# Reading the interface between a minibinder and a BON domain protein

Target, a BON domain-containing protein from unclassified Planctomycetaceae: MHQTTWPIERKVSSIPHRGTGPLFSSAEELAEQIKSKIKRVTQGRVRNLDVFLTGTHVVIEGFCSSFHPFQLAQHAAMEATDDLMVDNQIDVGLS

Starting minibinder, 63 residues: PLSDEESNEFTMGVQKKIIATLKERGGLPLTLESLNKVKLSKEQKKIYSDIVEEGDEIYNALQ

Predicted complex (target, then binder):
């Protein structure tokens, strides 16, 4: 159980984020949400995909074989956050 | 389906269209490298998104 200072479930906060709507218990949960969106829009074509937040940036890591998944990952991250910059560190291996 | 080379050329075309549109409408000169590193305004993000989404529809139709 994670402790946070959320309004009504503060004591909680415990909570699994999934269940309380707009409440997030950590930056890790937001990063996981963004990672899932990227995985979905790129159809799993980004290998070793990881996403984490630095307070100012959403950092995306991984490897793919062409630039299209890189572009889609960039777009998905930009749409998922209004306040953070995107630092897209996916390596594109050209064939 | 597109080869990796054809896919890259298509995607570079989409990015070049974004750059040209942002330059034309907002006077924001970007390069392919800088496009993914600068902070875009809400209006500029909309332009980016519209062009990427349109391109992705075409891309998927070619698969």
């Amino acid at each position: 159980m994670h402790q946070t200072t959320w309004p009504i479930e503060r004591k909680v906060s415990s909570i699994p984020h999934r269940g309380t709507g707009p409440l997030f218990s950590s930056a890790e949960e937001l990063a996981e949400q963004i990672k899932s969106k990227i995985k979905r829009v790129t159809q799993g074509r980004v290998r070793n995909l990881d996403v984490f937040l630095t307070g100012t940036h959403v950092v995306i890591e991984g490897f793919c074989s062409s630039f299209h998944p890189f572009q889609l990952a960039q777009h998905a991250a930009m749409e998922a956050t209004d306040d953070l910059m995107v630092d897209n560190q996916i390596d594109v291996g050209l064939s | 389906p597109l080869s990796d080379e054809e896919s890259n050329e298509f995607t570079m075309g989409v990015q070049k269209k974004i750059i040209a549109t942002l330059k034309e409408r907002g006077g924001l000169p970007l390069t392919l490298e800088s496009l993914n590193k600068v902070k875009l305004s809400k209006e500029q993000k909309k332009i980016y998104s519209d062009i990427v989404e349109e391109g992705d529809e075409i891309y998927n139709a070619l698969q």

The site centered on a target helix that presented aromatic and aliphatic side chains (F67, F70, L72, M78) among polar ones (H68, Q71, Q74, H75, E79). The binder's first helix met target F67, H68 and Q71 through N8, T11, M12 and V14. Its second helix ran from target T81 to H68, using K45, Y48, S49, V52, E53, D56 and Y59. In the connecting loop, N36 lay against target F70 and Q74, and K39 reached M85 on a target strand.

Nothing was measured at the bench: all structures and effects on binding were predicted by a model. Each mutant was built from, and compared with, the best design so far, called the baseline.

## 1. M12F and Y59P

Following M12F and Y59P, predicted binding to the target was greatly reduced. In the starting design, binder M12 in the first helix rested on target F67, and binder Y59 in the second rested on target H68. The mutant could not be placed reliably on the target. Proline lacks a backbone amide hydrogen and may have disrupted the helix, while phenylalanine may have fitted poorly where flexible methionine had been. The two effects could not be separated.

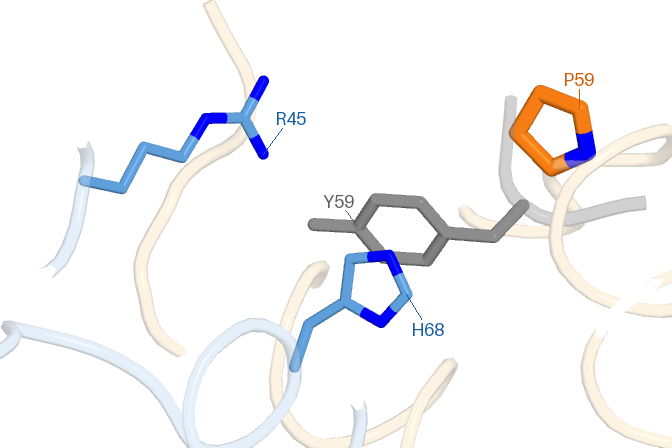
Y59P beside target R45 and H68, with the old side chain in gray, the new one in orange and target residues in blue. Throughout, dashed lines are the polar contacts of just the one model drawn; the text follows the consensus of the predictions, so the two can differ.

## 2. T11V

For the T11V mutant, the computed verdict was an impaired binder. Valine has nearly the shape of threonine, with a methyl in place of the hydroxyl, and it touched the same target residues: F67, H68 and Q71. Binder Q15 and Y59 even gained hydrogen bonds to target Q71 and H68, respectively. The contacts did not explain the loss, although a hydroxyl may suit these partly polar surroundings better.

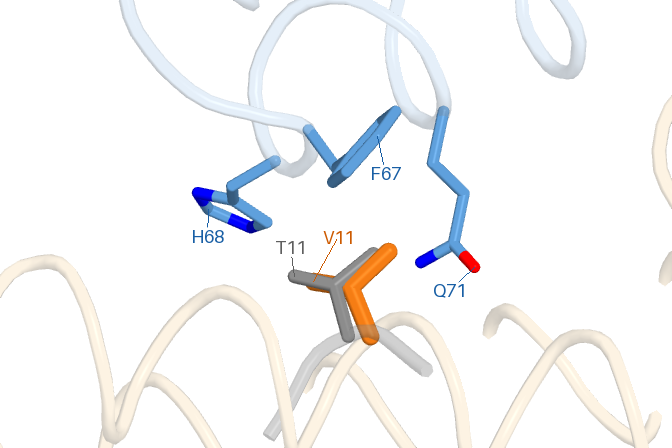
T11V with target F67, H68 and Q71.

## 3. E53K

The predicted consequence of E53K was essentially preserved binding. Binder E53, in the second helix, had leaned on target H75 with its negative charge close to target E79. Lysine kept the histidine contact and formed a salt bridge with E79, yet the baseline was not replaced. Exposed salt bridges often contribute little, because water already solvates both charges well, and that may have applied here.

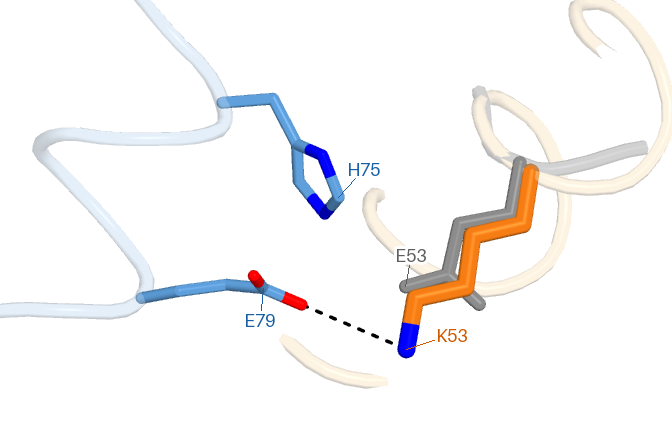
E53K with target H75 and E79.

## 4. D4E and V38D

In our computational screen, D4E with V38D was predicted to weaken binding. Near the binder's N terminus, the longer E4 only grazed the target, as D4 had. In the loop, V38 had hardly reached target M85, whereas D38 lay against M85 and V86 and hydrogen-bonded to the V86 backbone. Elsewhere, binder Q15 gained a hydrogen bond to target Q71, and binder D56 lost its bond to target H68. That loss, or the cost of stripping water from the new aspartate, may have outweighed the gains.

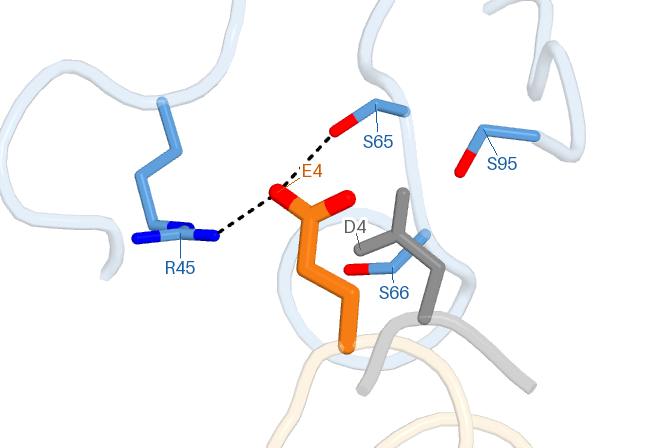
D4E with target R45, S65, S66 and S95.

## 5. S49D and E53Y

Modelled binding after S49D and E53Y was far weaker. Binder S49 had hydrogen-bonded to both H75 and E79 on the target, but aspartate kept only the bond to H75. A serine hydroxyl can donate hydrogen to a carboxylate, whereas a charged aspartate cannot and would repel it. Binder Y53 stayed against H75 and made its own bond to E79, while binder V52 lost touch with target Q71. The aspartate was a plausible culprit, though this pair could not establish it.

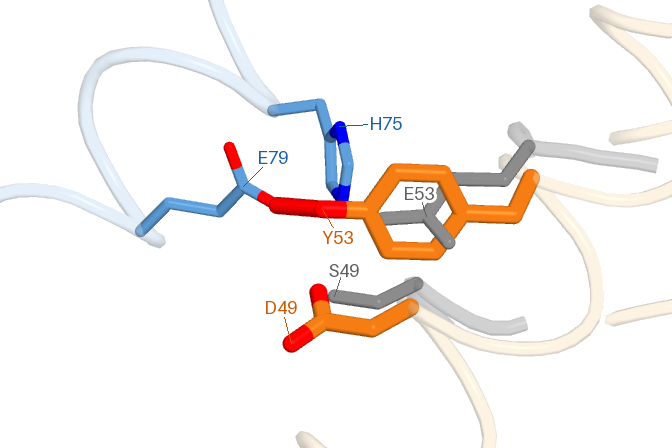
E53Y and S49D with target H75 and E79.

## 6. D4H and N36R

Given D4H and N36R, the binder was expected to bind the target much worse. Binder H4 settled against target S65 and S66 and hydrogen-bonded to the S65 backbone, where aspartate had only skimmed the surface. In the loop, R36 kept the asparagine's contact with target F70 and traded its packing against Q74 for hydrogen bonds involving Q74 and N88. Nothing in these contacts accounted for so large a decline, a reminder that added hydrogen bonds need not make a better design.

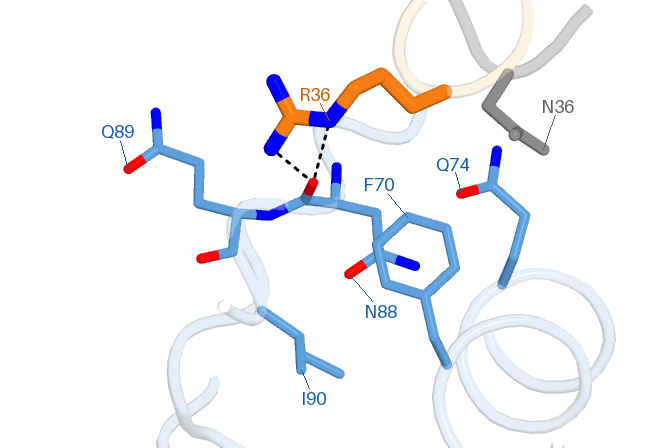
N36R with target F70, Q74, N88, Q89 and I90.

## 7. S49N

Following S49N, predicted binding fell sharply, and the model found no dependable arrangement of the complex. This time the serine that linked target H75 and E79 was changed alone. Asparagine is neutral and can donate hydrogen bonds, so charge repulsion could not be the explanation. Both asparagine and the aspartate of mutant 5 are larger than serine and poor helix formers, suggesting that this position needed a compact side chain with a well-placed hydroxyl.

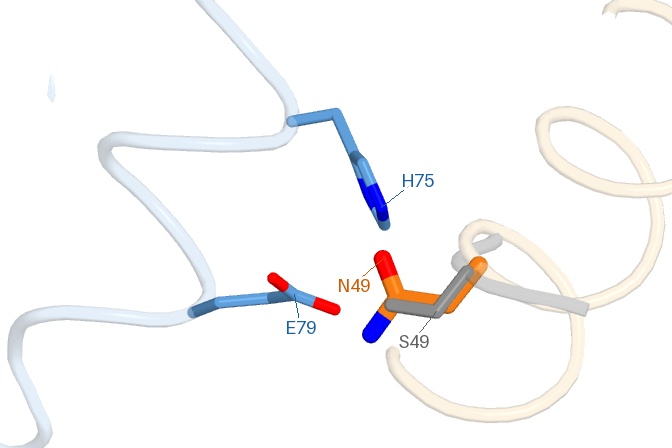
S49N with target H75 and E79.

## 8. Y59L

The model's verdict on Y59L was a poorer binder. Leucine still rested against target H68, as tyrosine had, near the end of the binder's second helix. Farther back along that helix, K45 gained a hydrogen bond to the backbone of target M78, and S49 moved into closer contact with target H75. No lost contact explained the result; a purely hydrocarbon side chain may have been a less suitable neighbor for the polar histidine ring.

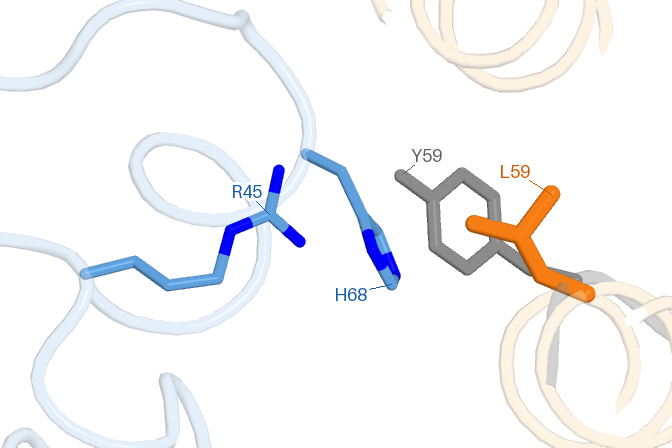
Y59L with target R45 and H68.

## 9. N36Y

N36Y had little consequence for computed binding, and it was not carried forward. Tyrosine lay against target F70 and Q74, the same partners that asparagine had. An aromatic ring might seem a natural match for F70, but this loop position apparently accommodated the extra bulk without profiting from it.

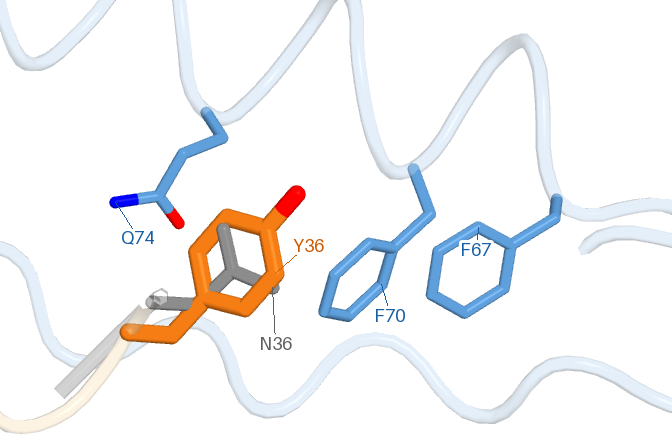
N36Y with target F67, F70 and Q74.

## 10. T11L

In the screen, T11L was predicted to weaken binding severely, and the binder's position on the target became uncertain. Threonine had nestled among target F67, H68 and Q71. Leucine both removes the hydroxyl and extends farther, so it may have crowded these neighbors. Together with the smaller setback from valine, this suggested that both polarity and size mattered at binder position 11.

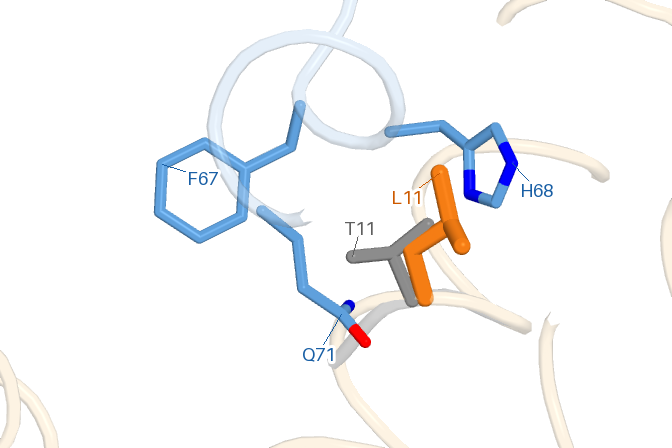
T11L laid onto the baseline's pose, with target F67, H68 and Q71.

## 11. V52M and D56E

Predicted binding after V52M and D56E was stronger, and this mutant became the baseline. Both changes lay in the second helix. Methionine kept valine's contacts with target Q71 and H75, and glutamate kept aspartate's hydrogen bond to target H68. Binder Y59 also gained a bond to H68, while binder V14 and E53 drew away from target Q71 and H75, respectively.

The longer, more flexible side chains may have reached the same partners more comfortably, and both favor a helix more than the residues they replaced. Neither was tried alone, so the credit belonged to the pair.

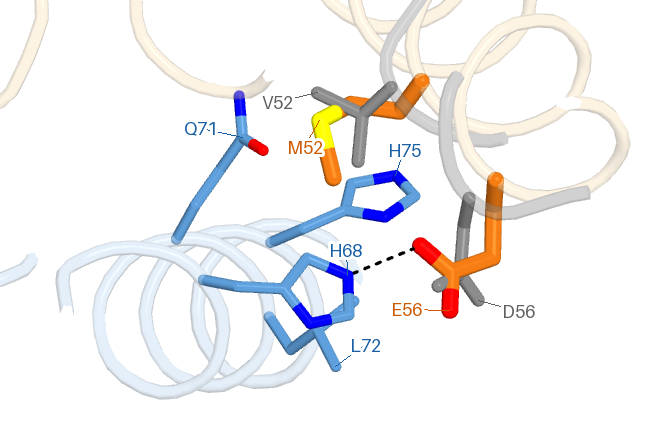
V52M and D56E with target H68, Q71, L72 and H75.

## 12. D4E and L28R

With D4E and L28R, the binder was predicted to bind less well than the new baseline. Binder E4 only brushed target S65, and neither leucine nor arginine at loop position 28 made lasting contact with the target. Binder N8 lost its contact with target S66. Arginine may have disturbed the binder's own fold, although D4E, which also appeared in mutant 4, could have contributed.

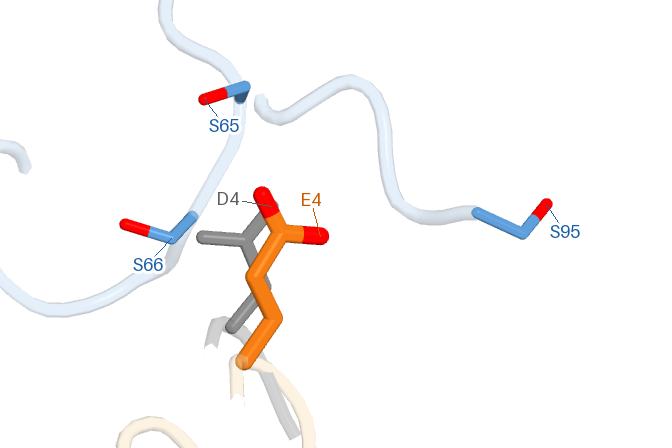
D4E with target S65, S66 and S95.

## 13. E56L

Following E56L, computed binding was much reduced. Leucine found a hydrophobic partner in target L72 but could not replace glutamate's hydrogen bond to target H68. Binder S49 also lost its bond to target H75, and binder N36 shifted from target Q74 toward N88. This single change suggested that a polar link to H68 was worth more than hydrophobic contact with L72, perhaps because it held the second helix in register.

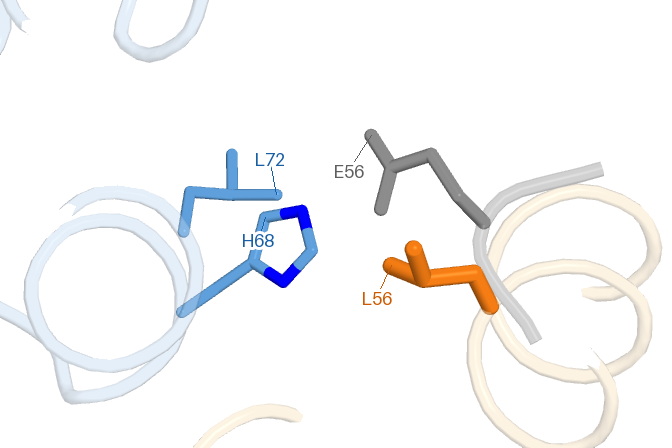
E56L with target H68 and L72.

## 14. V14T and K39N

For V14T with K39N, the predicted verdict was a badly impaired binder, with no trustworthy placement on the target. In the baseline, binder V14 had only grazed target Q71, while K39 in the loop lay against target M85. Asparagine lacks the long hydrocarbon stretch with which lysine can cover a methionine, and threonine may have unsettled the first helix by adding polarity. Either could have been responsible.

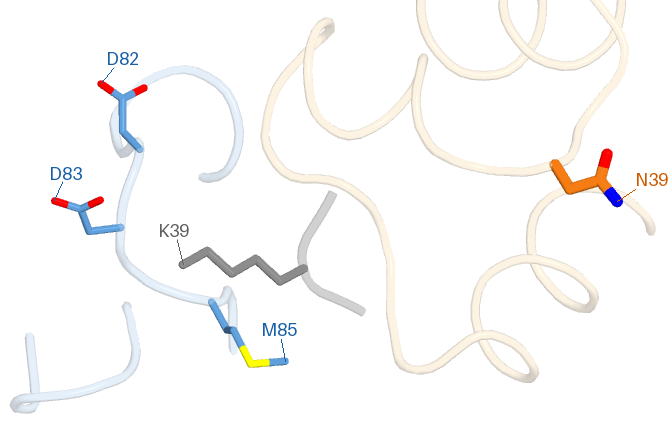
K39N laid onto the baseline's pose, with target D82, D83 and M85.

## 15. Y59N

The modelled consequence of Y59N was roughly unchanged binding, so the baseline stood. Tyrosine had both rested on and hydrogen-bonded to target H68, whereas asparagine scarcely reached it. Binder T11 and Q15 gained hydrogen bonds to target Q71, which may have compensated, and the loop contacts rearranged. The aromatic ring thus seemed dispensable here. A polar residue may suit this position better than leucine, although leucine was tried on the earlier baseline.

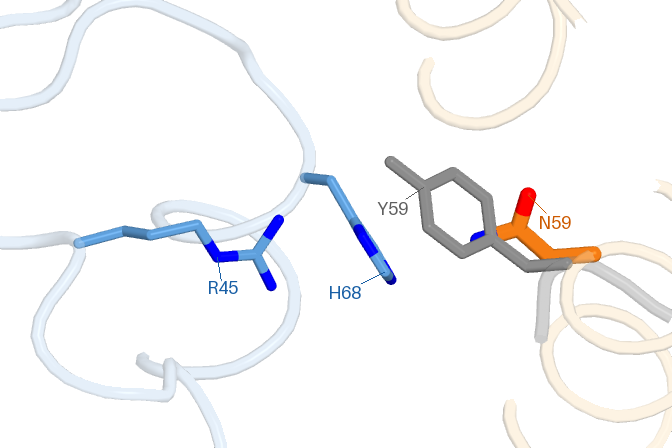
Y59N with target R45 and H68.

## 16. V14F

Our screen predicted that V14F would weaken binding substantially. Despite its size, phenylalanine made only the same glancing contact with target Q71 as valine, so the interface offered no explanation. The ring may instead have disturbed packing within the binder. Together with mutant 14, this hinted that a residue could matter while hardly meeting the target.

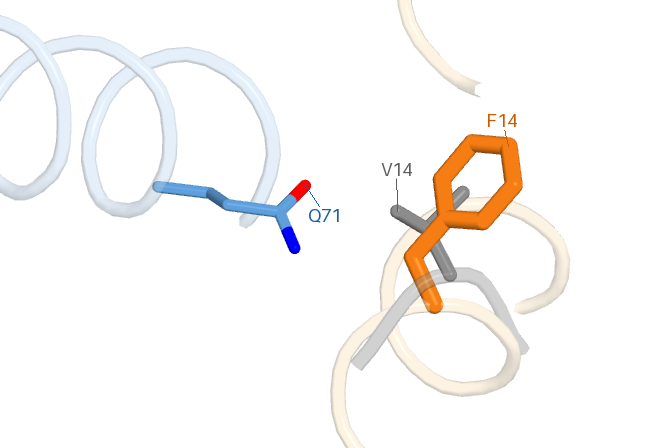
V14F with target Q71.

## 17. V38E and E56K

Computed binding after V38E and E56K was weaker. Glutamate at loop position 38 lost even valine's faint contact with target M85. Binder K56 lay against target L72, as leucine had, and gave up the hydrogen bond to target H68; binder Y59 lost its bond to H68 too. New bonds from binder Q15 and Y48 to target Q71 evidently did not compensate. The result fitted a preference for a carboxylate at position 56, though V38E may have shared the blame.

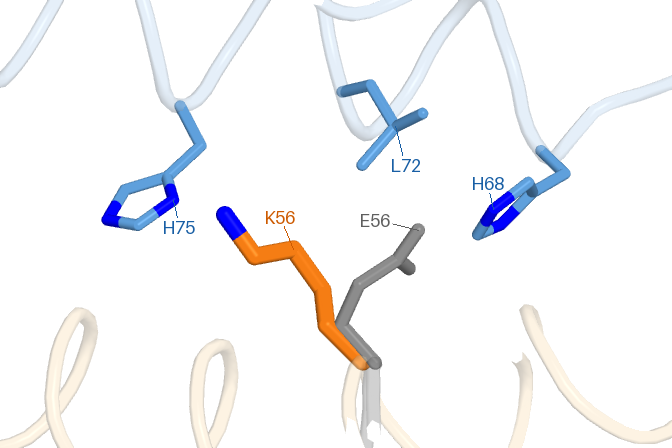
E56K with target H68, L72 and H75.

## 18. Q15R

Given Q15R, the binder was expected to bind the target better, and the change was kept. Glutamine, in the first helix, had made only marginal contact with target Q71, whereas the longer arginine lay against it. The binder's loop also adjusted: the L35 backbone took over a hydrogen bond to target Q74 from N36, which now rested on target F70 and formed a backbone-to-backbone bond with target N88. The gain may have come from covering Q71, from reseating the loop, or from both.

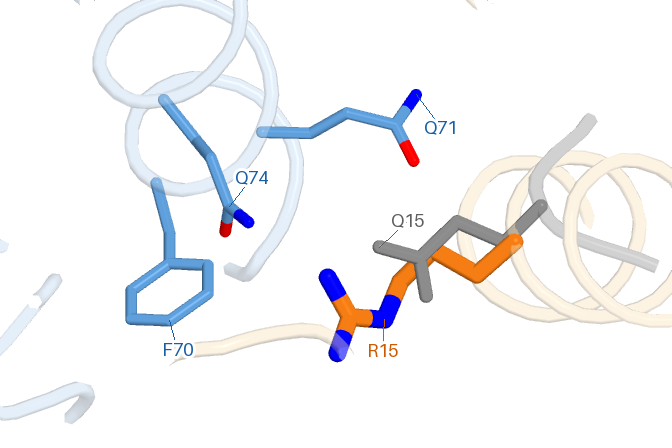
Q15R with target F70, Q71 and Q74.

## The best design

Mutant 18, carrying Q15R, V52M and D56E, was the best overall. It was predicted to bind far better than the starting design, and its interface was modelled with confidence.

Its sequence was: PLSDEESNEFTMGVRKKIIATLKERGGLPLTLESLNKVKLSKEQKKIYSDIMEEGEEIYNALQ

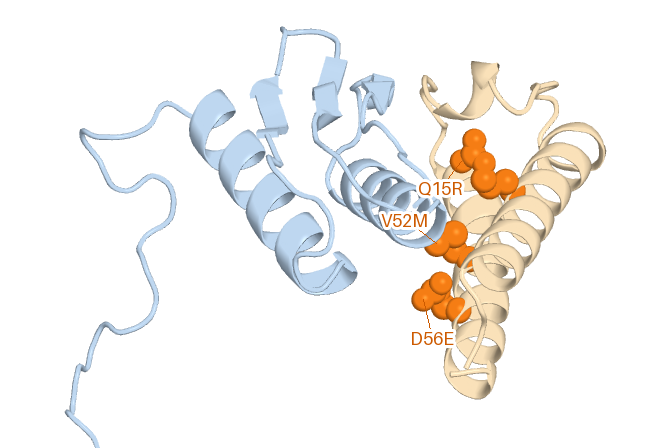
The whole final complex, with the target in pale blue, the binder in pale orange and the side chains that differ from the start as orange spheres.

## What this target wants from a binder

The predictions favored a close fit along the target helix, with polar partners for its histidines. On the binder's second helix, that meant a small hydroxyl at S49 between target H75 and E79, and a carboxylate at position 56 for target H68, best as E56 paired with flexible M52 over target Q71 and H75. Binder Y48 covered target H75 and M78, and K45 formed a salt bridge with target D82, though neither was varied.

On the first helix, the predictions favored small, polar T11 and long R15 against target Q71, with N8, T11 and M12 around target F67, and valine retained at 14. The binder's loop followed the target strand, with backbone bonds from N36 and V38 to target N88 and V86, a salt bridge from K37 to target D87, and K39 against target M85. Binder positions 36, 53 and 59 each tolerated a quite different residue without a predicted gain.

The predictions argued against larger side chains at binder positions 11, 14 and 49, and against leucine at 56 or 59. Proline at 59, lysine at 56, acids at 38 and asparagine at 39 also deserved caution, although each was seen only alongside another change. Extra hydrogen bonds or salt bridges were not enough in themselves to improve predicted binding.